# Tuning a minibinder against a bacterial UDP-N-acetylglucosamine 2-epimerase domain

The target is a bacterial UDP-N-acetylglucosamine 2-epimerase domain-containing protein, and the sequence here may cover just one domain. Its binding site is a largely hydrophobic stretch of β-sheet bordered by helices and loops.

Target sequence: MSEVFFRELAIPKPDQHLEVGSGSHTEQTAKIMVAFEKVLQVNRPEWVVVVGDVNSTITCALTAKKMGVKVTHVEAGLRSFDMTMPEEINRKLTDAICDLLFVTEESGVRSLRAEGVREEKMILVGNVMIDKGWPAAS

Starting minibinder, 81 residues: DKKELKEYKKERKKLYKELKKILKDYKKKLKKSKDDEEDFKLFKDFLLKIVKAYRRFLKRMKHLKGKNYNVGFAIALKKNQ

Computed backbone of the complex, before any changes:
Amino acid sequence: MSEVFFRELAIPKPDQHLEVGSGSHTEQTAKIMVAFEKVLQVNRPEWVVVVGDVNSTITCALTAKKMGVKVTHVEAGLRSFDMTMPEEINRKLTDAICDLLFVTEESGVRSLRAEGVREEKMILVGNVMIDKGWPAAS
Amino acid sequence: DKKELKEYKKERKKLYKELKKILKDYKKKLKKSKDDEEDFKLFKDFLLKIVKAYRRFLKRMKHLKGKNYNVGFAIALKKNQ
């Protein structure tokens, strides 16, 4: 597992990344929650931006939300539609609790809409090439 | 394997350097911003640059066999003063 706590440089150590096994998920989550809470307590931010679909992504989002800090998820709405994949669990949960969802593809908007996410929570920018090439409806 | 780990650490450092630069630039522009509409445009540009940096990292990691070399991160943003 890999993660970054920007601003306080809670940089994941390589050993922690390579040593993550199924039996350590709970311990990793608890350690991340405690460490991230301390970061937020020192210098309380207005926003936390979470990136990715790993365990630390949902864990940091959850910690921030429970402390009353607003959360944005970058590349929200990505779906494999396979709940046996851990990253699918992570990103569905992350998207469910965030205040803003930064969506890079229109298919992500459709997936979030189908899940009951309100339009005002979604920011669709797409990747640069898609935004530049969006045709008029005709 | 030790060579793959070394490459991952190197690429992760590049990503963190890119993210710090993107954040520094965003903060600088935000201090000069005049209204909420410009603030939001700057925020969207900041998020897009983060997407691009993260996608470049993931693309470079596709060549490594280890599936545990992915990364997630959080960026804490202070209130604009």
């Amino acid at each position: 597992m890999s993660e970054v706590f920007f601003r306080e440089l809670a940089i994941p150590k390589p050993d922690q990344h390579l040593e993550v096994g199924s039996g350590s998920h709970t311990e990793q989550t608890a350690k991340i929650m405690v460490a991230f809470e301390k970061v937020l307590q020192v210098n309380r931010p207005e926003w936390v931006v979470v990136v990715g679909d790993v365990n630390s992504t949902i864990t940091c989002a959850l910690t921030a939300k429970k402390m009353g800090v607003k959360v944005t998820h970058v590349e929200a709405g990505l779906r494999s539609f396979d709940m046996t994949m851990p990253e699918e669990i992570n990103r569905k949960l992350t998207d469910a609790i965030c205040d803003l969802l930064f969506v890079t593809e229109e298919s992500g908007v459709r997936s979030l809409r189908a899940e009951g996410v309100r339009e005002e929570k979604m920011i669709l920018v797409g990747n640069v090439m898609i935004d530049k090439g969006w045709p008029a409806a005709s | 394997d030790k060579k793959e780990l070394k490459e991952y650490k190197k690429e992760r450092k590049k990503l963190y350097k890119e993210l710090k630069k993107i954040l520094k630039d965003y903060k600088k522009k935000l201090k000069k911003s005049k209204d909420d509409e410009e603030d939001f445009k700057l925020f969207k540009d900041f998020l897009l640059k983060i997407v691009k940096a993260y996608r470049r990292f993931l693309k470079r990691m596709k060549h490594l066999k280890g599936k545990n070399y992915n990364v997630g991160f959080a960026i804490a943003l202070k209130k604009n003063q």

The binder's strand, Phe73 to Leu77, pairs with the backbone of target Glu46, Trp47, Val49 and Val51. Its second helix lies across target Val49, Phe102 and Ile123, while its first helix meets target Phe6.

Every binding verdict here comes from a computed assessment of a predicted structure, with nothing measured. Each mutant is built from and compared with the reference, the best design so far. Mutations are always in the binder.

## Arg12 to Gln, Gly72 to Val, Ala74 to Val

This mutant scores far below the starting design. Ala74 normally fits its methyl group against target Phe36 and Cys60, while Gly72, just before the strand, skims target Val54 and Ser56. Arg12 only grazes the target. No reliable binding mode emerges for the mutant, possibly because branched valines crowd the strand's approach.

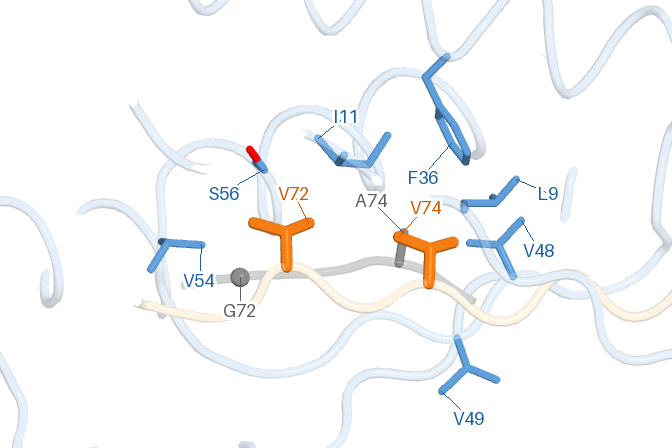
Ala74 to Val and Gly72 to Val, with old side chains gray, new ones orange, and target residues including Phe36, Val54 and Ser56 blue. In every panel, a dashed line is a polar contact in that particular model; the description keeps to bonds found in a majority of the models.

## Lys27 to Ser, Leu47 to Ile, Val51 to Gly, Ile75 to Trp

Predicted affinity decreases sharply. In the second helix, binder Val51 rests against target Glu75, Phe102 and Thr104, and glycine gives up nearly all of that packing. Ile47 retains the leucine's partners. Trp75 keeps the backbone bond to target Val49 but loses target Phe6, and the binder shifts. A hollow under the helix and extra bulk on the strand could both contribute.

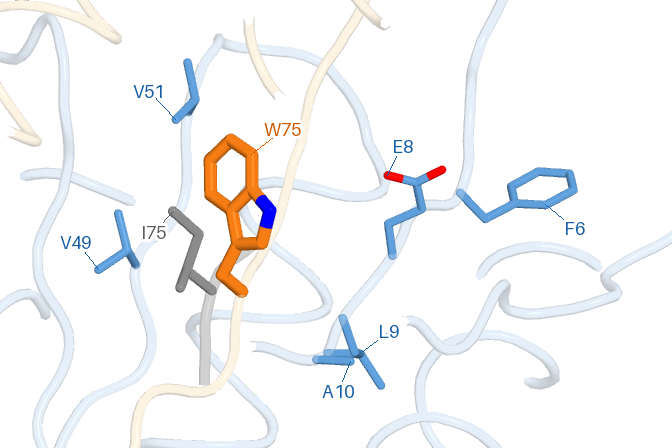
Ile75 to Trp, with target Phe6, Val49 and Val51.

## Val71 to Ala, Phe73 to Leu, Ala76 to Ser, Asn80 to Arg

The result is a much poorer predicted binder, with no dependable placement. In the reference, Phe73 lies against target Val51 and Ala76 against target Pro45, whereas the two loop residues contribute little contact. Removing an aromatic ring and putting a hydroxyl beside a nonpolar proline may loosen both ends of the strand.

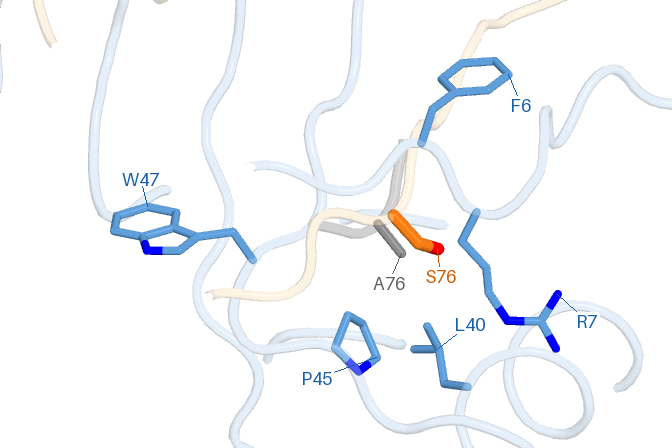
Ala76 to Ser, near target Leu40, Pro45 and Trp47.

## Leu47 to Phe, Leu48 to Val, Ala74 to Phe, Lys78 to Glu

These mutations are predicted to diminish binding greatly. Leu47 normally sits on target Val49 and Phe102, Ala74 on target Phe36 and Cys60, and Lys78 on target Asn43. Phenyl rings may be too large for the first two sites, although the mutant's position is too uncertain to confirm a clash.

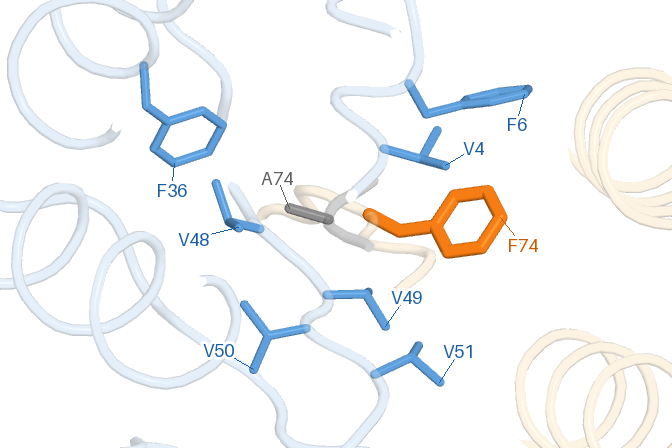
Ala74 to Phe, overlaid on the reference pose near target Phe36, Val48 and Val50.

## Asn70 to Trp, Phe73 to Tyr, Ile75 to Leu

This combination scores far below the reference and finds no convincing fit. It alters the loop contact with target Val54 and the strand contacts with target Val51 and Phe6. Even the conservative mutations could matter: tyrosine adds a hydroxyl that needs a partner, and leucine favors strands less than isoleucine does.

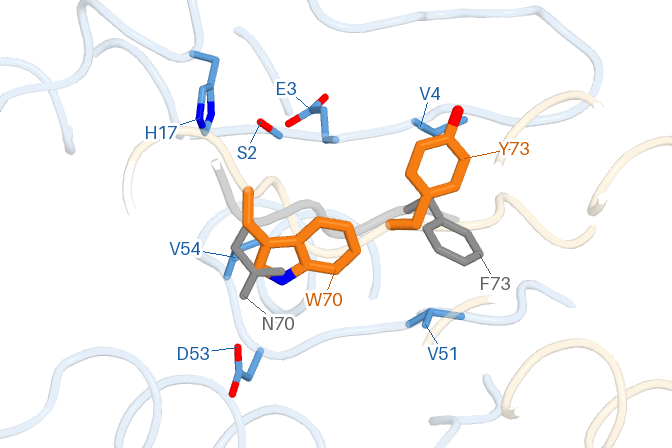
Asn70 to Trp and Phe73 to Tyr, overlaid on the reference pose near target Val51, Asp53 and Val54.

## Arg12 to Tyr, Tyr69 to Phe, Leu77 to Met

Predicted affinity decreases steeply. Of the original residues, only Leu77 is firmly engaged, leaning on target Trp47 and pairing with the backbone there. Flexible methionine might secure that end less well, but without a trustworthy complex, the contacts don't explain so large a drop.

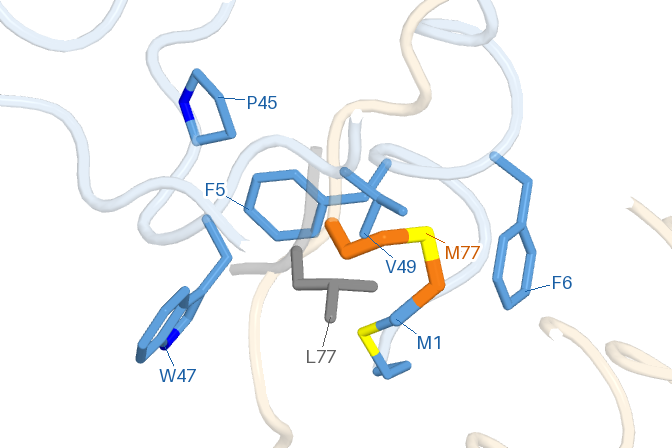
Leu77 to Met, beside target Pro45, Trp47 and Val49.

## Leu47 to Glu, Ala74 to Gly, Lys78 to Glu

This mutant is a far poorer predicted binder. It docks in a shifted position, with new hydrogen bonds from Glu47 to target Thr72 and from Glu78 to target Asn43. However, Gly74 loses the packing against target Phe36 and Cys60, and Glu47 places a charge among target Val49, Val74 and Phe102. Those costs plausibly outweigh the added bonds.

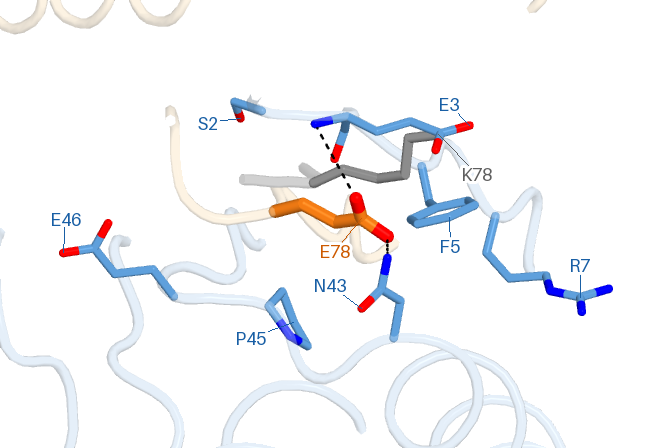
Lys78 to Glu, with target Ser2, Glu3, Phe5 and Asn43.

## Asn68 to Ile, Phe73 to Tyr, Ala74 to Leu

The trio is predicted to diminish binding severely, leaving no credible docking. Asn68 has no lasting target contact to lose, so suspicion falls on the strand. Larger and smaller replacements for Ala74 both accompany losses, suggesting that the space by target Phe36 and Cys60 suits a methyl group, though none is tested alone.

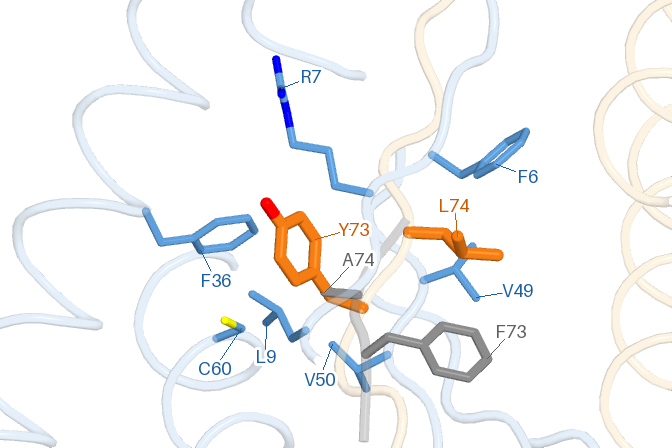
Ala74 to Leu and Phe73 to Tyr, with target Phe36, Val49 and Cys60.

## Tyr16 to Phe, Lys44 to Ile, Leu48 to Phe

Predicted affinity increases, and this mutant replaces the starting design as the reference. In the second helix, Ile44 keeps the lysine's contact with target Ile123 and adds target Phe102. Phe48 settles against target Val125, which leucine only brushed, and the binder shifts. Position 16 has no stable contact before or after, so fuller coverage of this hydrophobic patch is the likeliest explanation.

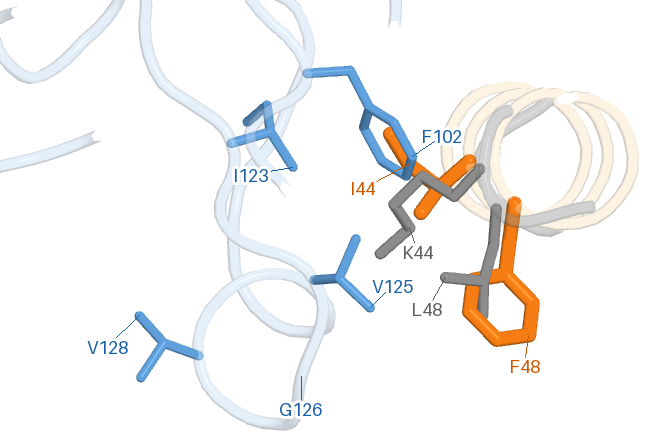
Lys44 to Ile and Leu48 to Phe, with target Phe102, Ile123 and Val125.

## Leu19 to Val, Lys41 to Glu, Ala76 to Pro

This set scores above the reference, and all three mutations carry forward. As the pose adjusts, Val19 reaches target Phe6, with which Leu19 had lost steady contact. Pro76 retains target Pro45 and adds target Leu40, so its nonpolar ring may fill this corner better than alanine. Glu41 makes no consistent contact here. Elsewhere, binder Lys79 gains a backbone hydrogen bond to target Glu46, while Leu77 stops packing against target Trp47.

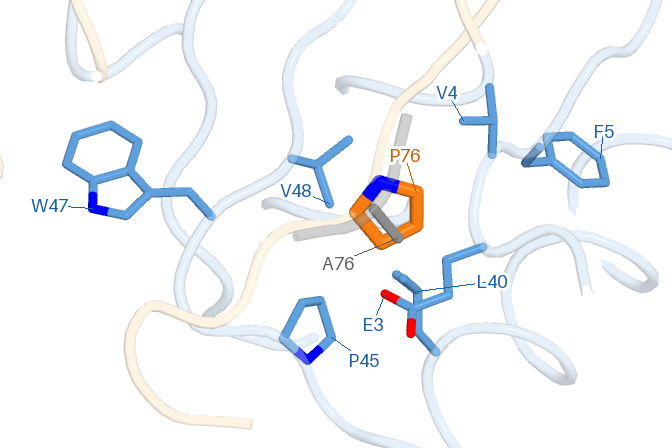
Ala76 to Pro, near target Leu40, Pro45 and Trp47.

## Ile50 to Val, Val71 to Pro, Ala74 to Pro, Pro76 to Ala

Predicted affinity decreases greatly, and the complex is unresolved. In the current reference, Ala74 forms a backbone hydrogen bond with target Phe5 alongside its usual packing. Proline lacks an amide hydrogen and could disrupt this part of the strand. The mutant also trims Ile50, which touches target Val51, and removes the ring that reaches target Leu40.

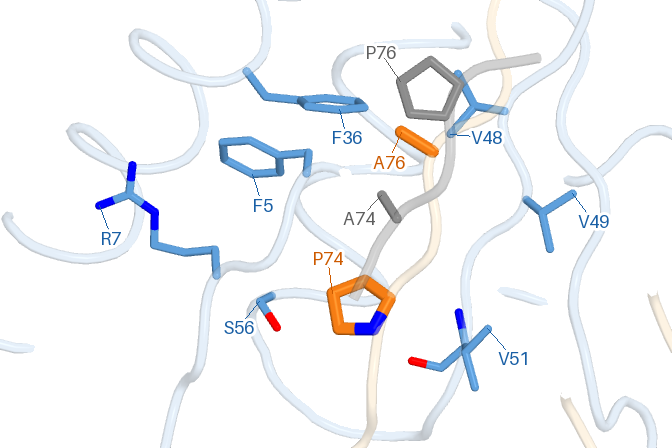
Pro76 to Ala and Ala74 to Pro, overlaid on the reference pose near target Phe5, Phe36 and Val49.

## Tyr26 to Arg, Asp36 to Asn, Ile44 to Leu, Leu47 to Pro

This is a much poorer predicted binder, lacking a clear bound arrangement. Ile44 and Leu47 together normally cover target Val49, Val74, Phe102 and Ile123, while the other two positions have no regular partners. A mid-helix proline probably distorts that packing surface.

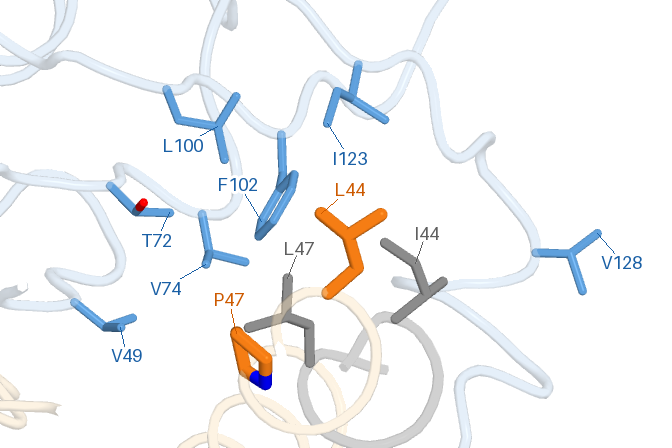
Leu47 to Pro and Ile44 to Leu, with target Val49, Phe102 and Ile123.

## Arg12 to Tyr, Val71 to Arg, Phe73 to Met, Ile75 to Arg

The mutant scores far below the reference and cannot be placed reliably. Arg12 now forms a salt bridge with target Glu8, which tyrosine cannot replace. On the strand, Phe73 contacts target Phe6 and Val51, and Ile75 contacts target Val4. Losing the ring and introducing charge likely suit these greasy neighbors poorly.

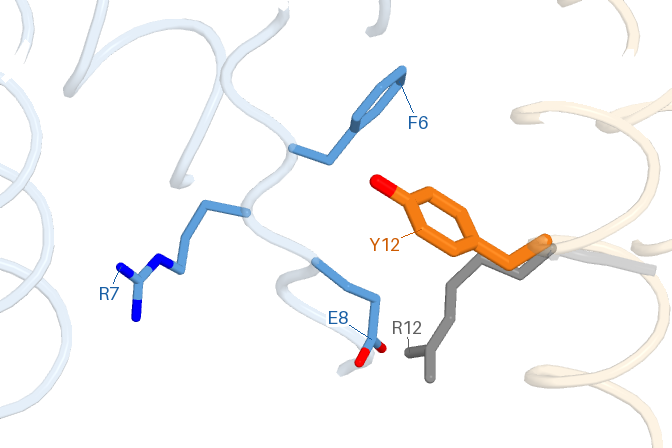
Arg12 to Tyr, overlaid on the reference pose near target Phe6, Arg7 and Glu8.

## Phe16 to Tyr, Val19 to Asn, Ile50 to Glu, Asn70 to Lys

Together these are predicted to diminish binding sharply, with no settled docking. In the reference, Phe16 and Val19 both meet target Phe6, and Ile50 meets target Val51, so polar replacements probably weaken hydrophobic packing. Lys70 may also be too long to reproduce the asparagine's hydrogen bond to target Asp53.

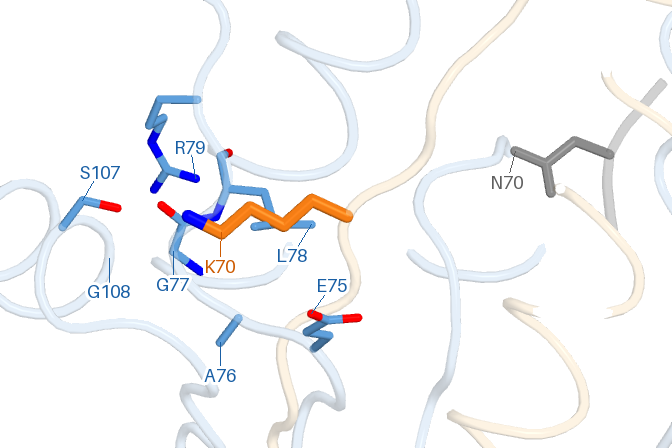
Asn70 to Lys, overlaid on the reference pose with target Glu75, Leu78 and Arg79.

## Leu23 to Pro, Asp39 to Glu, Leu47 to Arg

A far poorer predicted binder results, and its position on the target is uncertain. Leu47 normally lies among target Val49, Val74 and Phe102, a nonpolar cluster that probably accommodates a long, charged arginine badly. Leu23 only brushes target Val4, but proline there could kink the first helix. Asp39 has no steady partner in the reference.

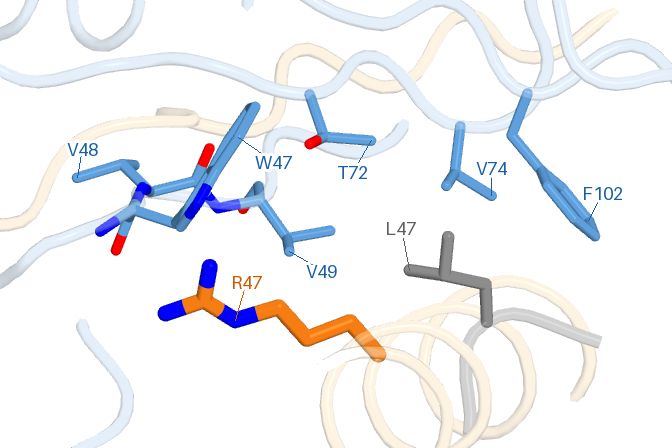
Leu47 to Arg, overlaid on the reference pose near target Val49, Val74 and Phe102.

## Val19 to Leu, Ile44 to Val, Asn70 to Leu

Predicted affinity decreases by a wide margin. Leu19 still touches target Phe6, and Val44 keeps target Phe102 while trading target Ile123 for Ile130. Leu70 stays against target Val54, but its hydrocarbon side chain cannot hydrogen-bond to target Asp53. Binder Ile50 also loses its packing and Lys79 its backbone bond, so several small losses may add up.

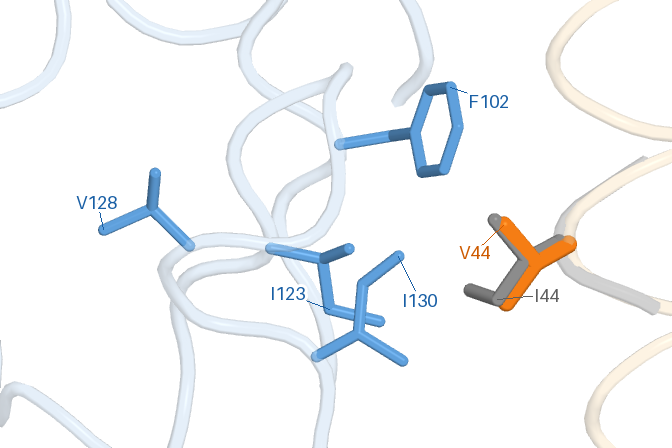
Ile44 to Val, with target Phe102, Ile123 and Ile130.

## Glu11 to Ala, Val51 to Leu, Leu58 to Lys, Lys79 to Leu

These mutations are predicted to boost binding, and all four enter the reference. Lys58 forms a salt bridge with target Glu75, where leucine had no steady partner. Leu79 keeps the backbone bond to target Glu46 and nestles against target Trp47 and Trp134. Leu51 covers the same residues as valine, and Ala11 makes no lasting contact. The binder shifts, losing some packing from Ile44 and Ile50, but the new charge pair and tryptophan contacts plausibly more than compensate.

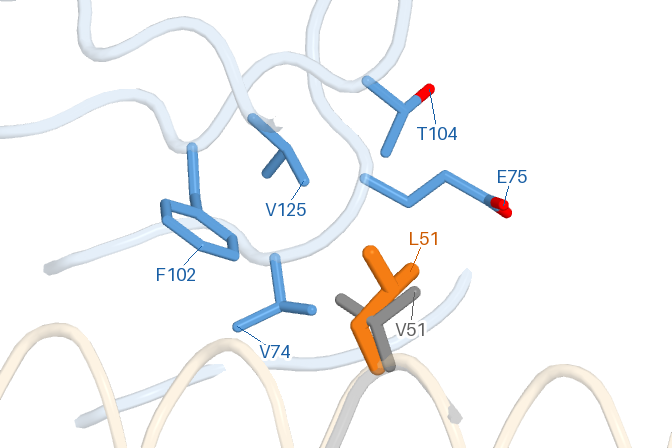
Val51 to Leu, with target Val74, Glu75, Phe102 and Thr104.

## Leu23 to Phe, Gly72 to Arg, Leu79 to Ile

This mutant scores far below the reference. Arg72 reaches target Ile32 and Ser56, but its neighbors lose hydrogen bonds: Asn70 to target Asp53, and Phe73 to the backbone of target Val51. Glycine may be what lets this loop lie close. Ile79 also loses target Trp134 and Leu51 loses target Phe102, while position 23 remains disengaged.

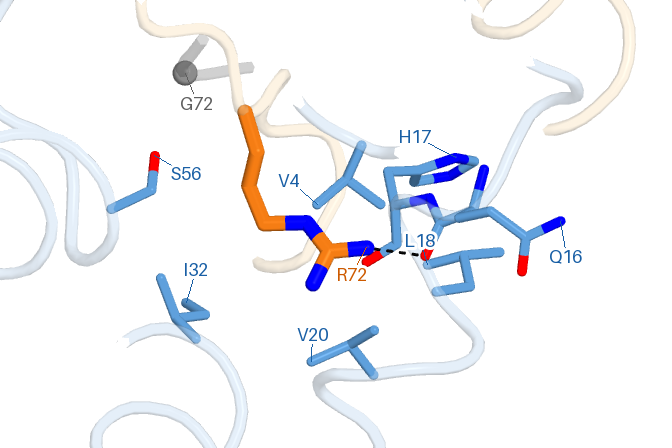
Gly72 to Arg, with the old binder overlaid on the new pose near target Ile32 and Ser56.

## What this target wants from a binder

The best design is the mutant that introduces Ala11, Leu51, Lys58 and Leu79, on top of Phe16, Val19, Glu41, Ile44, Phe48 and Pro76. It is a far better predicted binder than the start, with a confidently modelled interface.

Final sequence: DKKELKEYKKARKKLFKEVKKILKDYKKKLKKSKDDEEDFELFIDFLFKILKAYRRFKKRMKHLKGKNYNVGFAIPLKLNQ

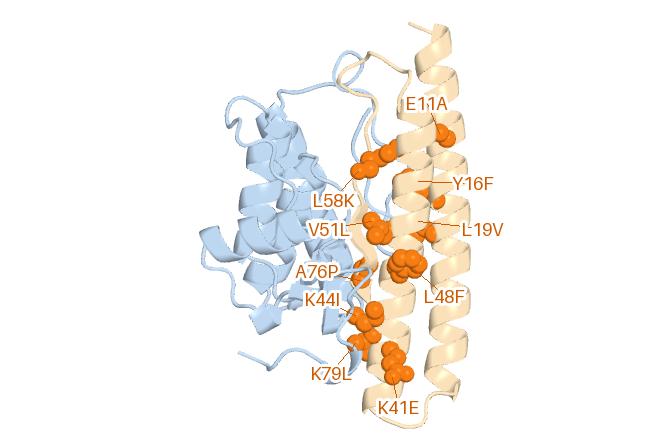
The final complex, with the target pale blue, the binder pale orange and side chains that differ from the start as orange spheres.

Because mutations come in groups, single-position preferences are inferences. The predictions favor an intact strand paired with target Glu46, Trp47, Val49 and Val51. On the binder, that means hydrogen-bonding Asn70 and tiny Gly72 leading in, hydrophobic Phe73, Ile75 and Leu77, methyl-sized Ala74, proline at 76, and Leu79 against the target's tryptophans.

On the second helix, they favor nonpolar side chains at 40, 43, 44, 47, 48 and 51 over the surface around target Phe102, with positive Arg55 and Lys58 beside target Glu75. They disfavor charges in the hydrophobic patch, glycine at 51, proline at 47, bulk at 72 and any tested resizing of Ala74.